# Recognizing the C-terminal face of an AlpA-type regulator: a nanobody case study

The most distinctive feature of this site is a phenylalanine near the target's C-terminus, an aromatic side chain set among smaller aliphatic and polar neighbors. The target is an AlpA family phage regulatory protein from Idiomarinaceae, and the shown chain may be one domain of it. The binder is a nanobody (VHH). Both the structures and the outcomes described here were computed; nothing was measured in an assay.

Target sequence: MSQQSKKRTQASLSAPFDKYIDEKLRAEITGISRTTWWRLERQGKTPPVYRIGQMKRWLLSEILEYFTD

Starting nanobody sequence: QVQLVESGGGLVQAGDSLTLSCAASGRTDSIKAMGWFRQHPGKEREFVASIFWVVGTTYYADSVKGRFTISRDDVKNMVYLQMNSLKPEDTAVYYCAAMDLLSSIRRARYYDYWGQGTQVTVSS

Residues are numbered sequentially along each chain, not by an antibody scheme. The phenylalanine is target Phe67. It lies near Leu60, Leu64 and Thr68 on one helix, while Leu25, Glu28, Ile29 and Thr30 come from another. Gly31, Ile32 and Asp69 are in loops.

In the starting model, binder Phe52 (CDR2) packed against target Leu64 and Phe67, and Val54 and Val55 covered Ile29. Lys32 (CDR1) reached the backbone of Glu28 with its side chain. In CDR3, the backbones of Leu102 and Ile105 hydrogen-bonded with those of Thr30 and Phe67. This was the first working design.

## Val54Pro + Leu102Phe

This variant, with one mutation in CDR2 and one in CDR3, was expected to reduce affinity greatly, so the working design stayed unchanged. Val54 had packed against target Ile29, and Leu102 against Thr30 and Phe67 while bonding to the Thr30 backbone. The model found no trustworthy placement for the variant, so its new contacts cannot be read. Proline's rigidity may have contributed, but the two mutations were not separated.

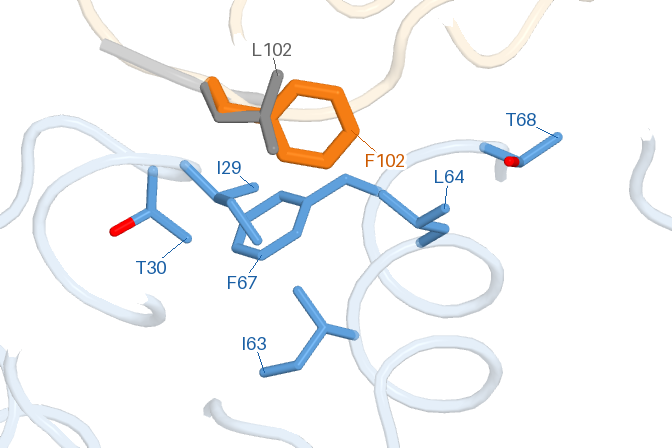
Leu102Phe near target Ile29, Thr30, Leu64 and Phe67, with the variant laid onto the earlier design's pose; the old side chain is gray, the new one orange and the target's residues blue. Throughout, dashed lines are the polar contacts of just the one model drawn; the text counts only contacts that most of the models share.

## Thr58Gln + Ser103Leu + Ser104Ile

Together these mutations were expected to reduce affinity by a large margin, and none was kept. Residue 58 (CDR2) had no steady target contact before or after. In CDR3, residue 103 only grazed target Phe67 in both forms, while Ile104 packed more firmly than serine against Phe67 and Asp69. One possible reason is that greasy side chains suit the polar surroundings of Asp69 poorly, despite the added contact.

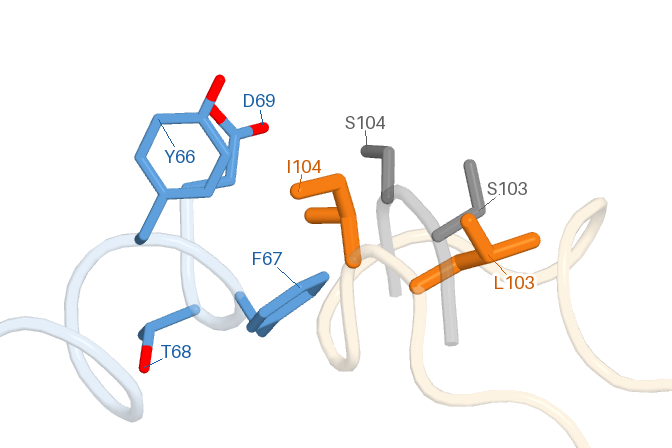
Ser103Leu and Ser104Ile beside target Phe67, Thr68 and Asp69.

## Phe52Tyr + Ser104His

This pair was expected to reduce affinity, and the working design was retained. Tyr52 kept the packing of Phe52 against target Leu64 and Phe67, and its side chain added hydrogen bonds to Thr68 and to the backbones of Leu64 and Thr68. His104 packed against Asp69, which serine had merely grazed. The binder also settled differently on the target. The new contacts do not explain the loss; the shift in placement may.

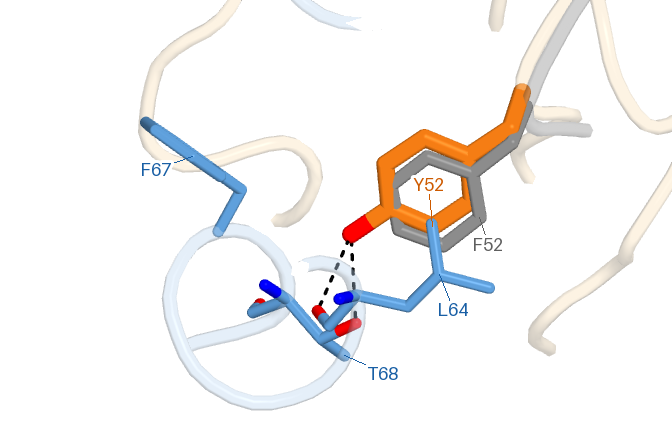
Phe52Tyr facing target Leu64, Phe67 and Thr68.

## Lys32Arg + Leu101Ile

This CDR1 and CDR3 pair was expected to enhance affinity, and it became the new working design. Arg32 kept every contact of Lys32: the side-chain bond to the Glu28 backbone and the packing against Thr30 and Gly31. Ile101 still packed against Ile32 but gave up Gly31. Elsewhere, Val54 gained packing against Glu28, and Leu102 against Ile29. That extra packing may account for the gain, though the credit cannot be divided between the mutations.

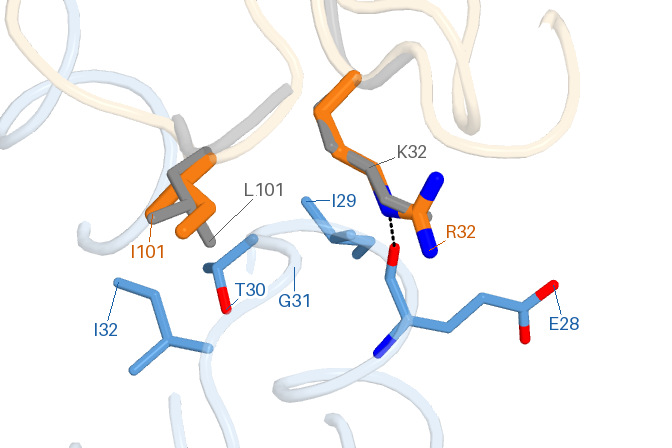
Lys32Arg and Leu101Ile near target Glu28, Thr30, Gly31 and Ile32.

## Phe52Tyr + Ile101Phe + Arg106Leu

Measured against the new working design, this variant was expected to reduce affinity and was set aside. Tyr52 again paired its packing with hydrogen bonds to Thr68 and to the backbones of Leu64 and Thr68. Phe101 touched both Gly31 and Ile32, and Leu106 packed against Thr68 and Asp69, where Arg106 had met only Thr68. On paper the contacts grew. The loss of arginine's positive charge close to Asp69 is one plausible cost, but the trial does not isolate it.

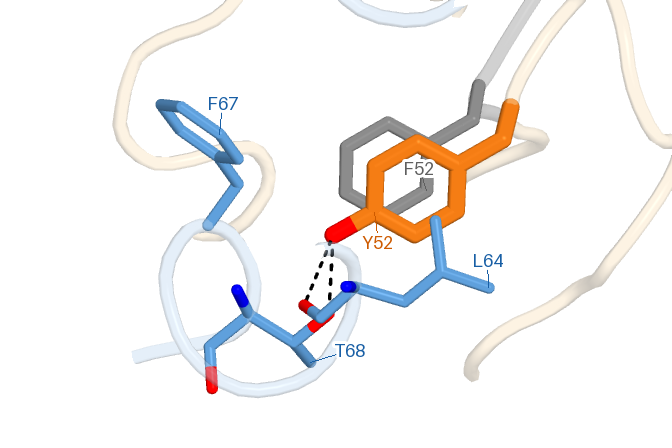
Phe52Tyr facing target Leu64, Phe67 and Thr68.

## Thr57Ile + Thr58Pro + Ser103Gly

These three mutations were expected to enhance affinity, and all were carried forward. Residue 57 (CDR2) packed against target Leu64 both as threonine and as isoleucine. Pro58, like Thr58, made no steady contact, and Gly103 only grazed Phe67, as Ser103 had. The list of contacts therefore hardly explains the gain. Isoleucine is the more hydrophobic partner for Leu64, which may have helped, but proline and glycine could have contributed too.

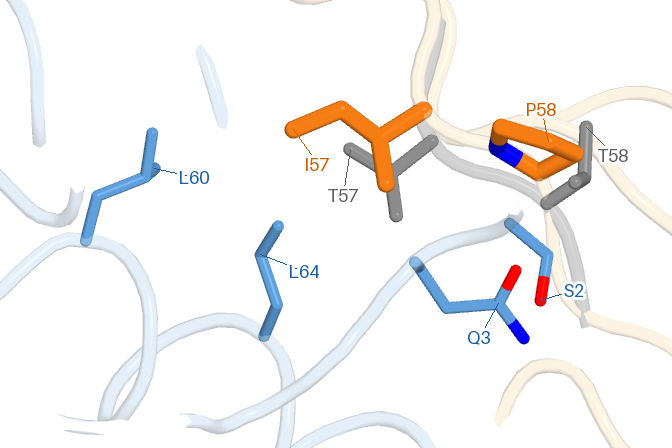
Thr57Ile and Thr58Pro near target Leu60 and Leu64.

## Tyr59Arg + Gly103Ser + Arg107Pro

This combination was expected to reduce affinity substantially, leaving the working design in place. Tyr59 (CDR2) had packed against target Thr68; Gly103 and Arg107 had made only marginal contact, with Phe67 and Asp69 respectively. No reliable placement emerged for the variant. Replacing an aromatic ring with a charged, flexible chain at position 59 is a possible cause, though any of the three could be responsible.

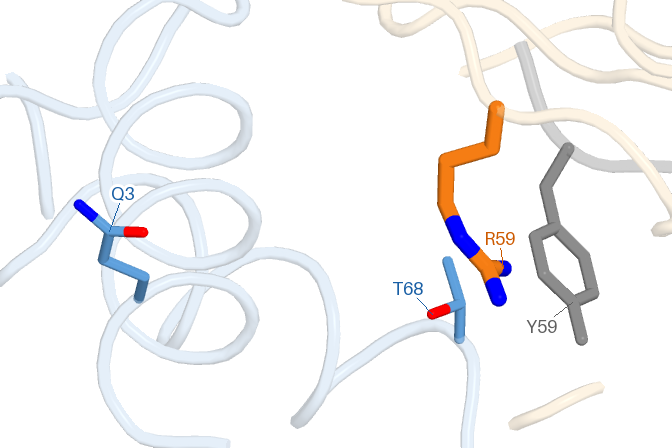
Tyr59Arg near target Thr68 and Gln3.

## Arg32Phe + Asp100Pro + Ile105Thr

A large reduction in affinity was expected here, and the mutations were dropped. Phe32 still packed against Thr30 but lost Gly31 and the bond to the Glu28 backbone. Thr105 kept its backbone bond with Phe67 and added one from its side chain, yet no longer packed against Thr68. Pro100 lost the slight contact Asp100 had made. The binder shifted: some contacts formed elsewhere, while Ile101 lost Ile32 and Leu102 lost Ile29. Phenylalanine's inability to replace arginine's polar contact probably mattered, among other changes.

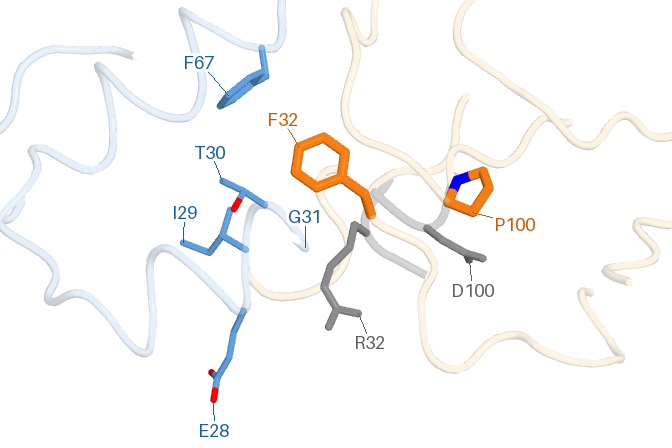
Arg32Phe and Asp100Pro near target Glu28, Thr30 and Gly31.

## Pro58Ser + Ile105Ser

This pair was expected to reduce affinity strongly, so the working design held. Residue 58 had no steady contact in either form. Ile105, by contrast, had packed against target Thr68 and shared a backbone bond with Phe67, and Ser105 did neither. The binder moved, and Phe52 and Arg106 lost contacts with Thr68. Serine's small, polar side chain offers little hydrophobic surface, a likely part of the problem.

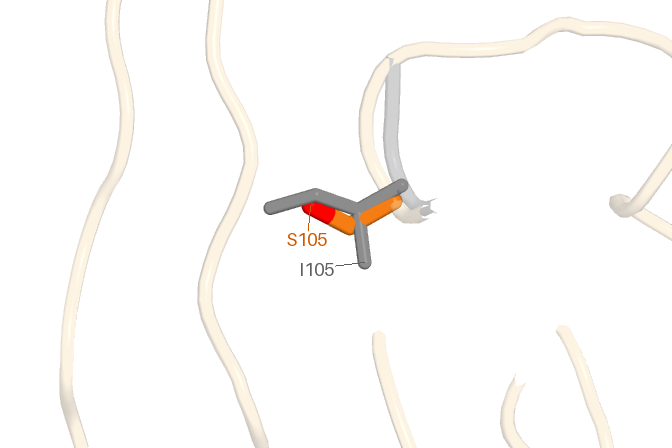
Ile105Ser, with the old binder laid onto the new pose; no target residue lies close enough to be drawn.

## Arg32Gln + Phe52Gln + Ile57Arg

With one mutation in CDR1 and two in CDR2, this variant was expected to reduce affinity greatly and was not adopted. Arg32 had bonded to the Glu28 backbone, Phe52 had packed against Leu64, Phe67 and Thr68, and Ile57 had covered Leu64. No dependable placement was found. Putting polar or charged groups in place of two hydrophobic ones beside Leu64 offers a reasonable explanation, though not a proven one.

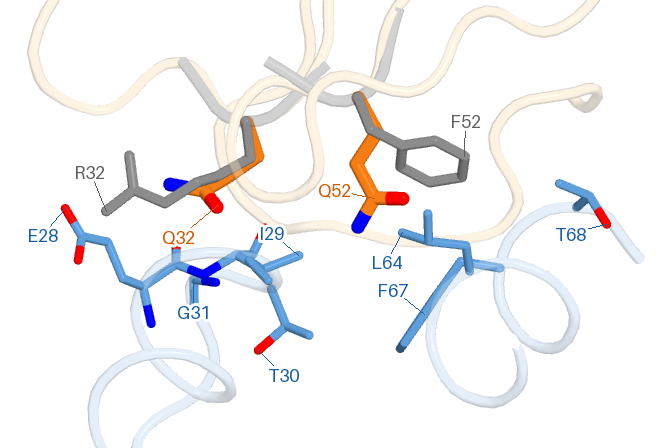
Arg32Gln and Phe52Gln near target Glu28, Thr30, Leu64 and Phe67, with the variant laid onto the earlier design's pose.

## Leu102Glu + Gly103Ala

Expected to reduce affinity by a wide margin, this CDR3 pair was rejected. Leu102 had packed against target Ile29, Thr30 and Phe67, with a backbone bond to Thr30; Gly103 had only brushed Phe67. The model could not place the variant with confidence. A negative charge is poorly suited to the space between Ile29 and Phe67, which is the likelier source of trouble.

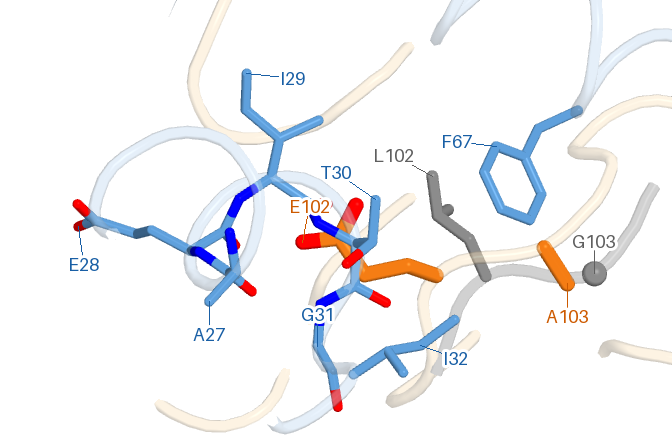
Leu102Glu and Gly103Ala near target Ile29, Thr30 and Phe67, with the variant laid onto the earlier design's pose.

## Val54Lys + Asp100Tyr + Ile101Leu

This variant was expected to reduce affinity, and the working design remained as it was. Lys54 packed against Leu25, Glu28 and Ile29 and formed a salt bridge with Glu28, more than Val54 had managed. Leu101 touched Gly31 as well as Ile32, while Tyr100 made no steady contact. The visible contacts do not explain the decline. The cost of stripping water from lysine's charge may have offset the salt bridge.

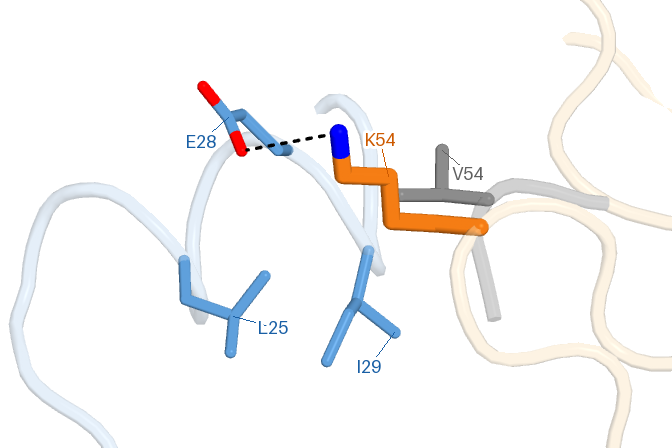
Val54Lys near target Leu25, Glu28 and Ile29.

## Arg32Tyr + Ile57Tyr

These two mutations were expected to reduce affinity markedly, and neither was kept. Tyr32 still packed against Thr30 and Gly31 but lost the side-chain bond to the Glu28 backbone. Tyr57 held on to Leu64 and also reached Leu13. Leu102 no longer packed against Ile29. Losing arginine's polar, positively charged group is a plausible reason, although the change at position 57 may have contributed.

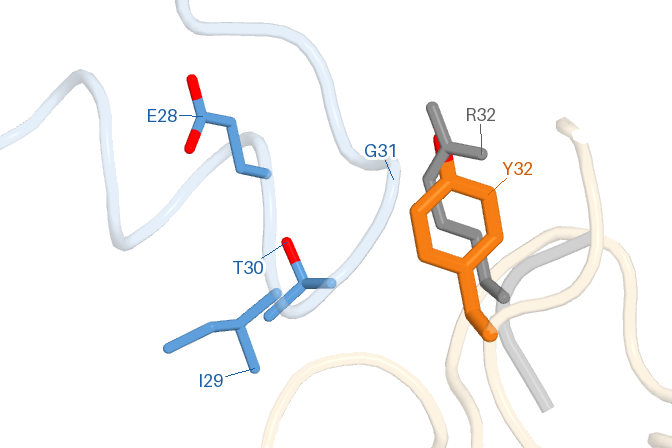
Arg32Tyr near target Glu28, Thr30 and Gly31.

## Val54Ile + Pro58Thr + Gly103Ala

This conservative-looking set was expected to reduce affinity, so the working design was kept. Ile54 packed against Glu28 and Ile29 just as Val54 had. Residue 58 still lacked a steady contact, and residue 103 still barely met Phe67. Nothing in the contacts accounts for the result. Isoleucine's extra bulk could have been unwelcome, but so could the loss of proline or glycine.

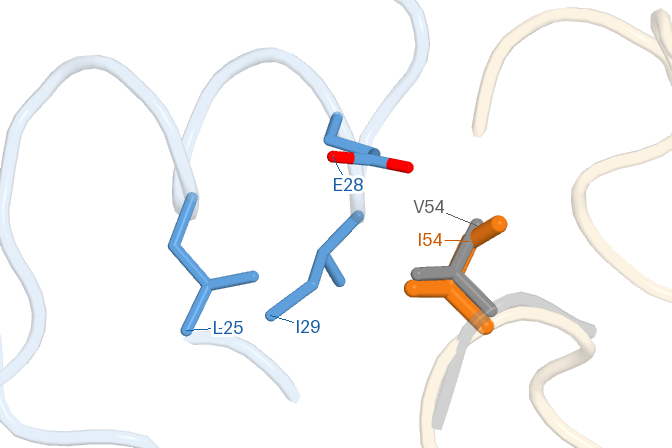
Val54Ile near target Leu25, Glu28 and Ile29.

## Leu102Tyr + Arg106Glu

A large drop in affinity was expected from this CDR3 pair, which was discarded. Leu102 had filled the space near Ile29, Thr30 and Phe67, and the side chain of Arg106 had bonded to the Thr68 backbone. No confident arrangement of the variant was obtained. Reversing the charge at position 106, close to acidic Asp69, may have hurt, but the larger residue at 102 is an equally open possibility.

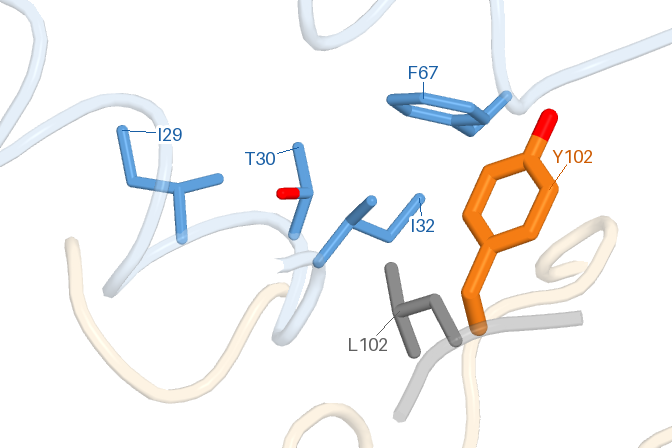
Leu102Tyr near target Ile29, Thr30, Ile32 and Phe67.

## Leu102Asn + Ile105Gln

This pair was expected to reduce affinity severely, and the working design went unchanged. Both original residues had combined hydrophobic packing with a backbone bond: Leu102 with Thr30, and Ile105 with Phe67. The variant yielded no credible placement. Two polar side chains probably could not replace the lost hydrophobic surface, though their separate effects are unknown.

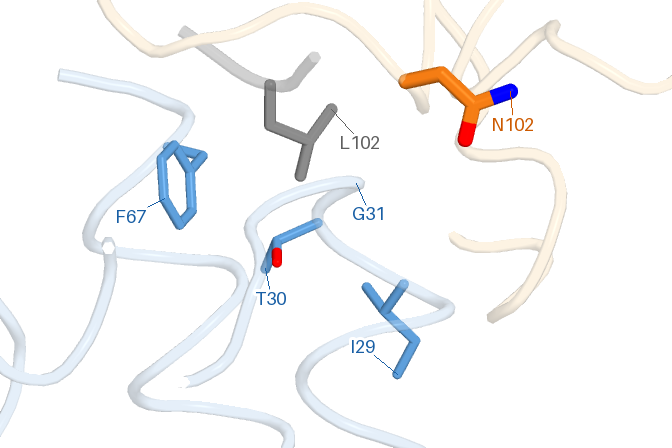
Leu102Asn near target Ile29, Thr30 and Phe67, with the variant laid onto the earlier design's pose.

## Phe52Tyr + Ile105Leu + Arg106Leu

This variant was expected to reduce affinity heavily and was not carried forward. Tyr52 formed hydrogen bonds to Thr68 and to the backbones of Leu64 and Thr68, but packed only against Leu64, losing Phe67 and Thr68. Leu105 still packed against Thr68 and bonded through its backbone with Phe67 and Thr68. Leu106 replaced arginine's side-chain bond with a backbone one to Thr68. The weaker aromatic packing against Phe67 may have mattered, but the contacts do not fully explain so large a drop.

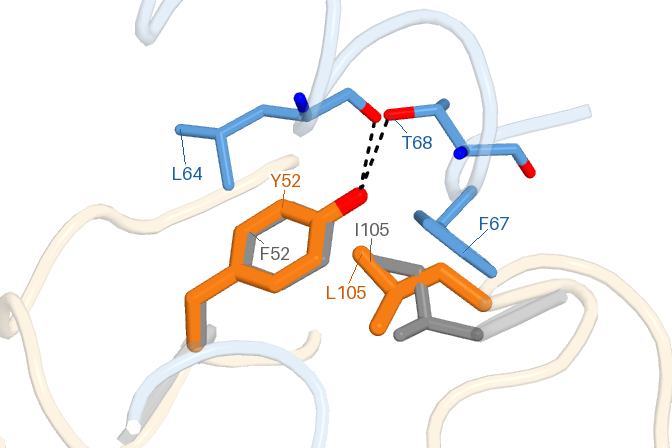
Phe52Tyr and Ile105Leu near target Leu64, Phe67 and Thr68.

## The best design

The overall best was the working design established by Thr57Ile + Thr58Pro + Ser103Gly, which also carried Lys32Arg + Leu101Ile. Its affinity was predicted to be much higher than that of the starting nanobody, and its modelled interface was confident.

Best nanobody sequence: QVQLVESGGGLVQAGDSLTLSCAASGRTDSIRAMGWFRQHPGKEREFVASIFWVVGIPYYADSVKGRFTISRDDVKNMVYLQMNSLKPEDTAVYYCAAMDILGSIRRARYYDYWGQGTQVTVSS

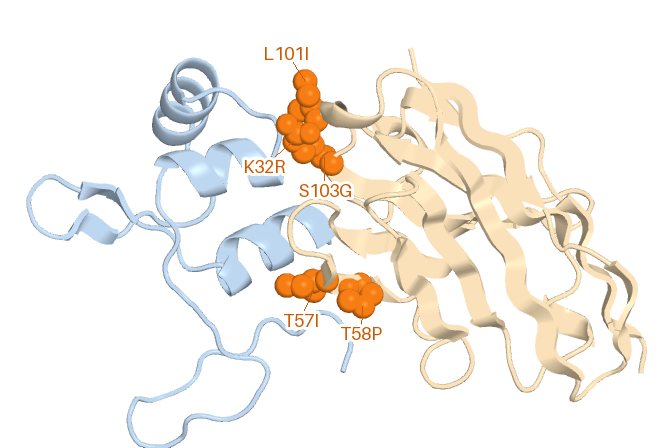
The whole final complex, with the target pale blue, the binder pale orange and the side chains that differ from the start shown as orange spheres.

## What this target wants from a binder

The predictions favor a hydrophobic core flanked by a few polar anchors. Because every variant combined mutations, these lessons concern patterns, not proven single effects.

At position 102, they favor leucine, which met target Ile29, Thr30 and Phe67. Variants with phenylalanine, tyrosine, glutamate or asparagine there all lacked a confident placement. At 105, isoleucine is favored: threonine, serine, glutamine and leucine all appeared in variants with large predicted losses, even where the backbone bond to Phe67 survived.

In CDR2, phenylalanine is favored at 52. Tyrosine gained hydrogen bonds in three variants, yet all three were predicted to be worse, so extra bonds are no guarantee of tighter binding. Valine is favored at 54 over proline, lysine or isoleucine, and isoleucine at 57, facing Leu64. Tyrosine at 59 packed against Thr68, and its one replacement, arginine, came in a variant with no confident placement.

The polar anchors favor arginine. At 32, it reached the Glu28 backbone; phenylalanine, tyrosine and glutamine accompanied large predicted losses. At 106, it reached the Thr68 backbone, and variants with leucine or glutamate fared worse. Isoleucine at 101, against Ile32, belonged to the best design, while variants with phenylalanine or leucine there were predicted to be weaker.

Proline at 58 and glycine at 103 are favored more tentatively, since neither made a substantial contact. Serine at 104, whose side chain bonded to the Asp69 backbone in the best model, is likewise a cautious choice over isoleucine or histidine. Above all, the predictions advise against placing polar or charged groups in the hydrophobic core, and against judging a mutation by its number of contacts alone.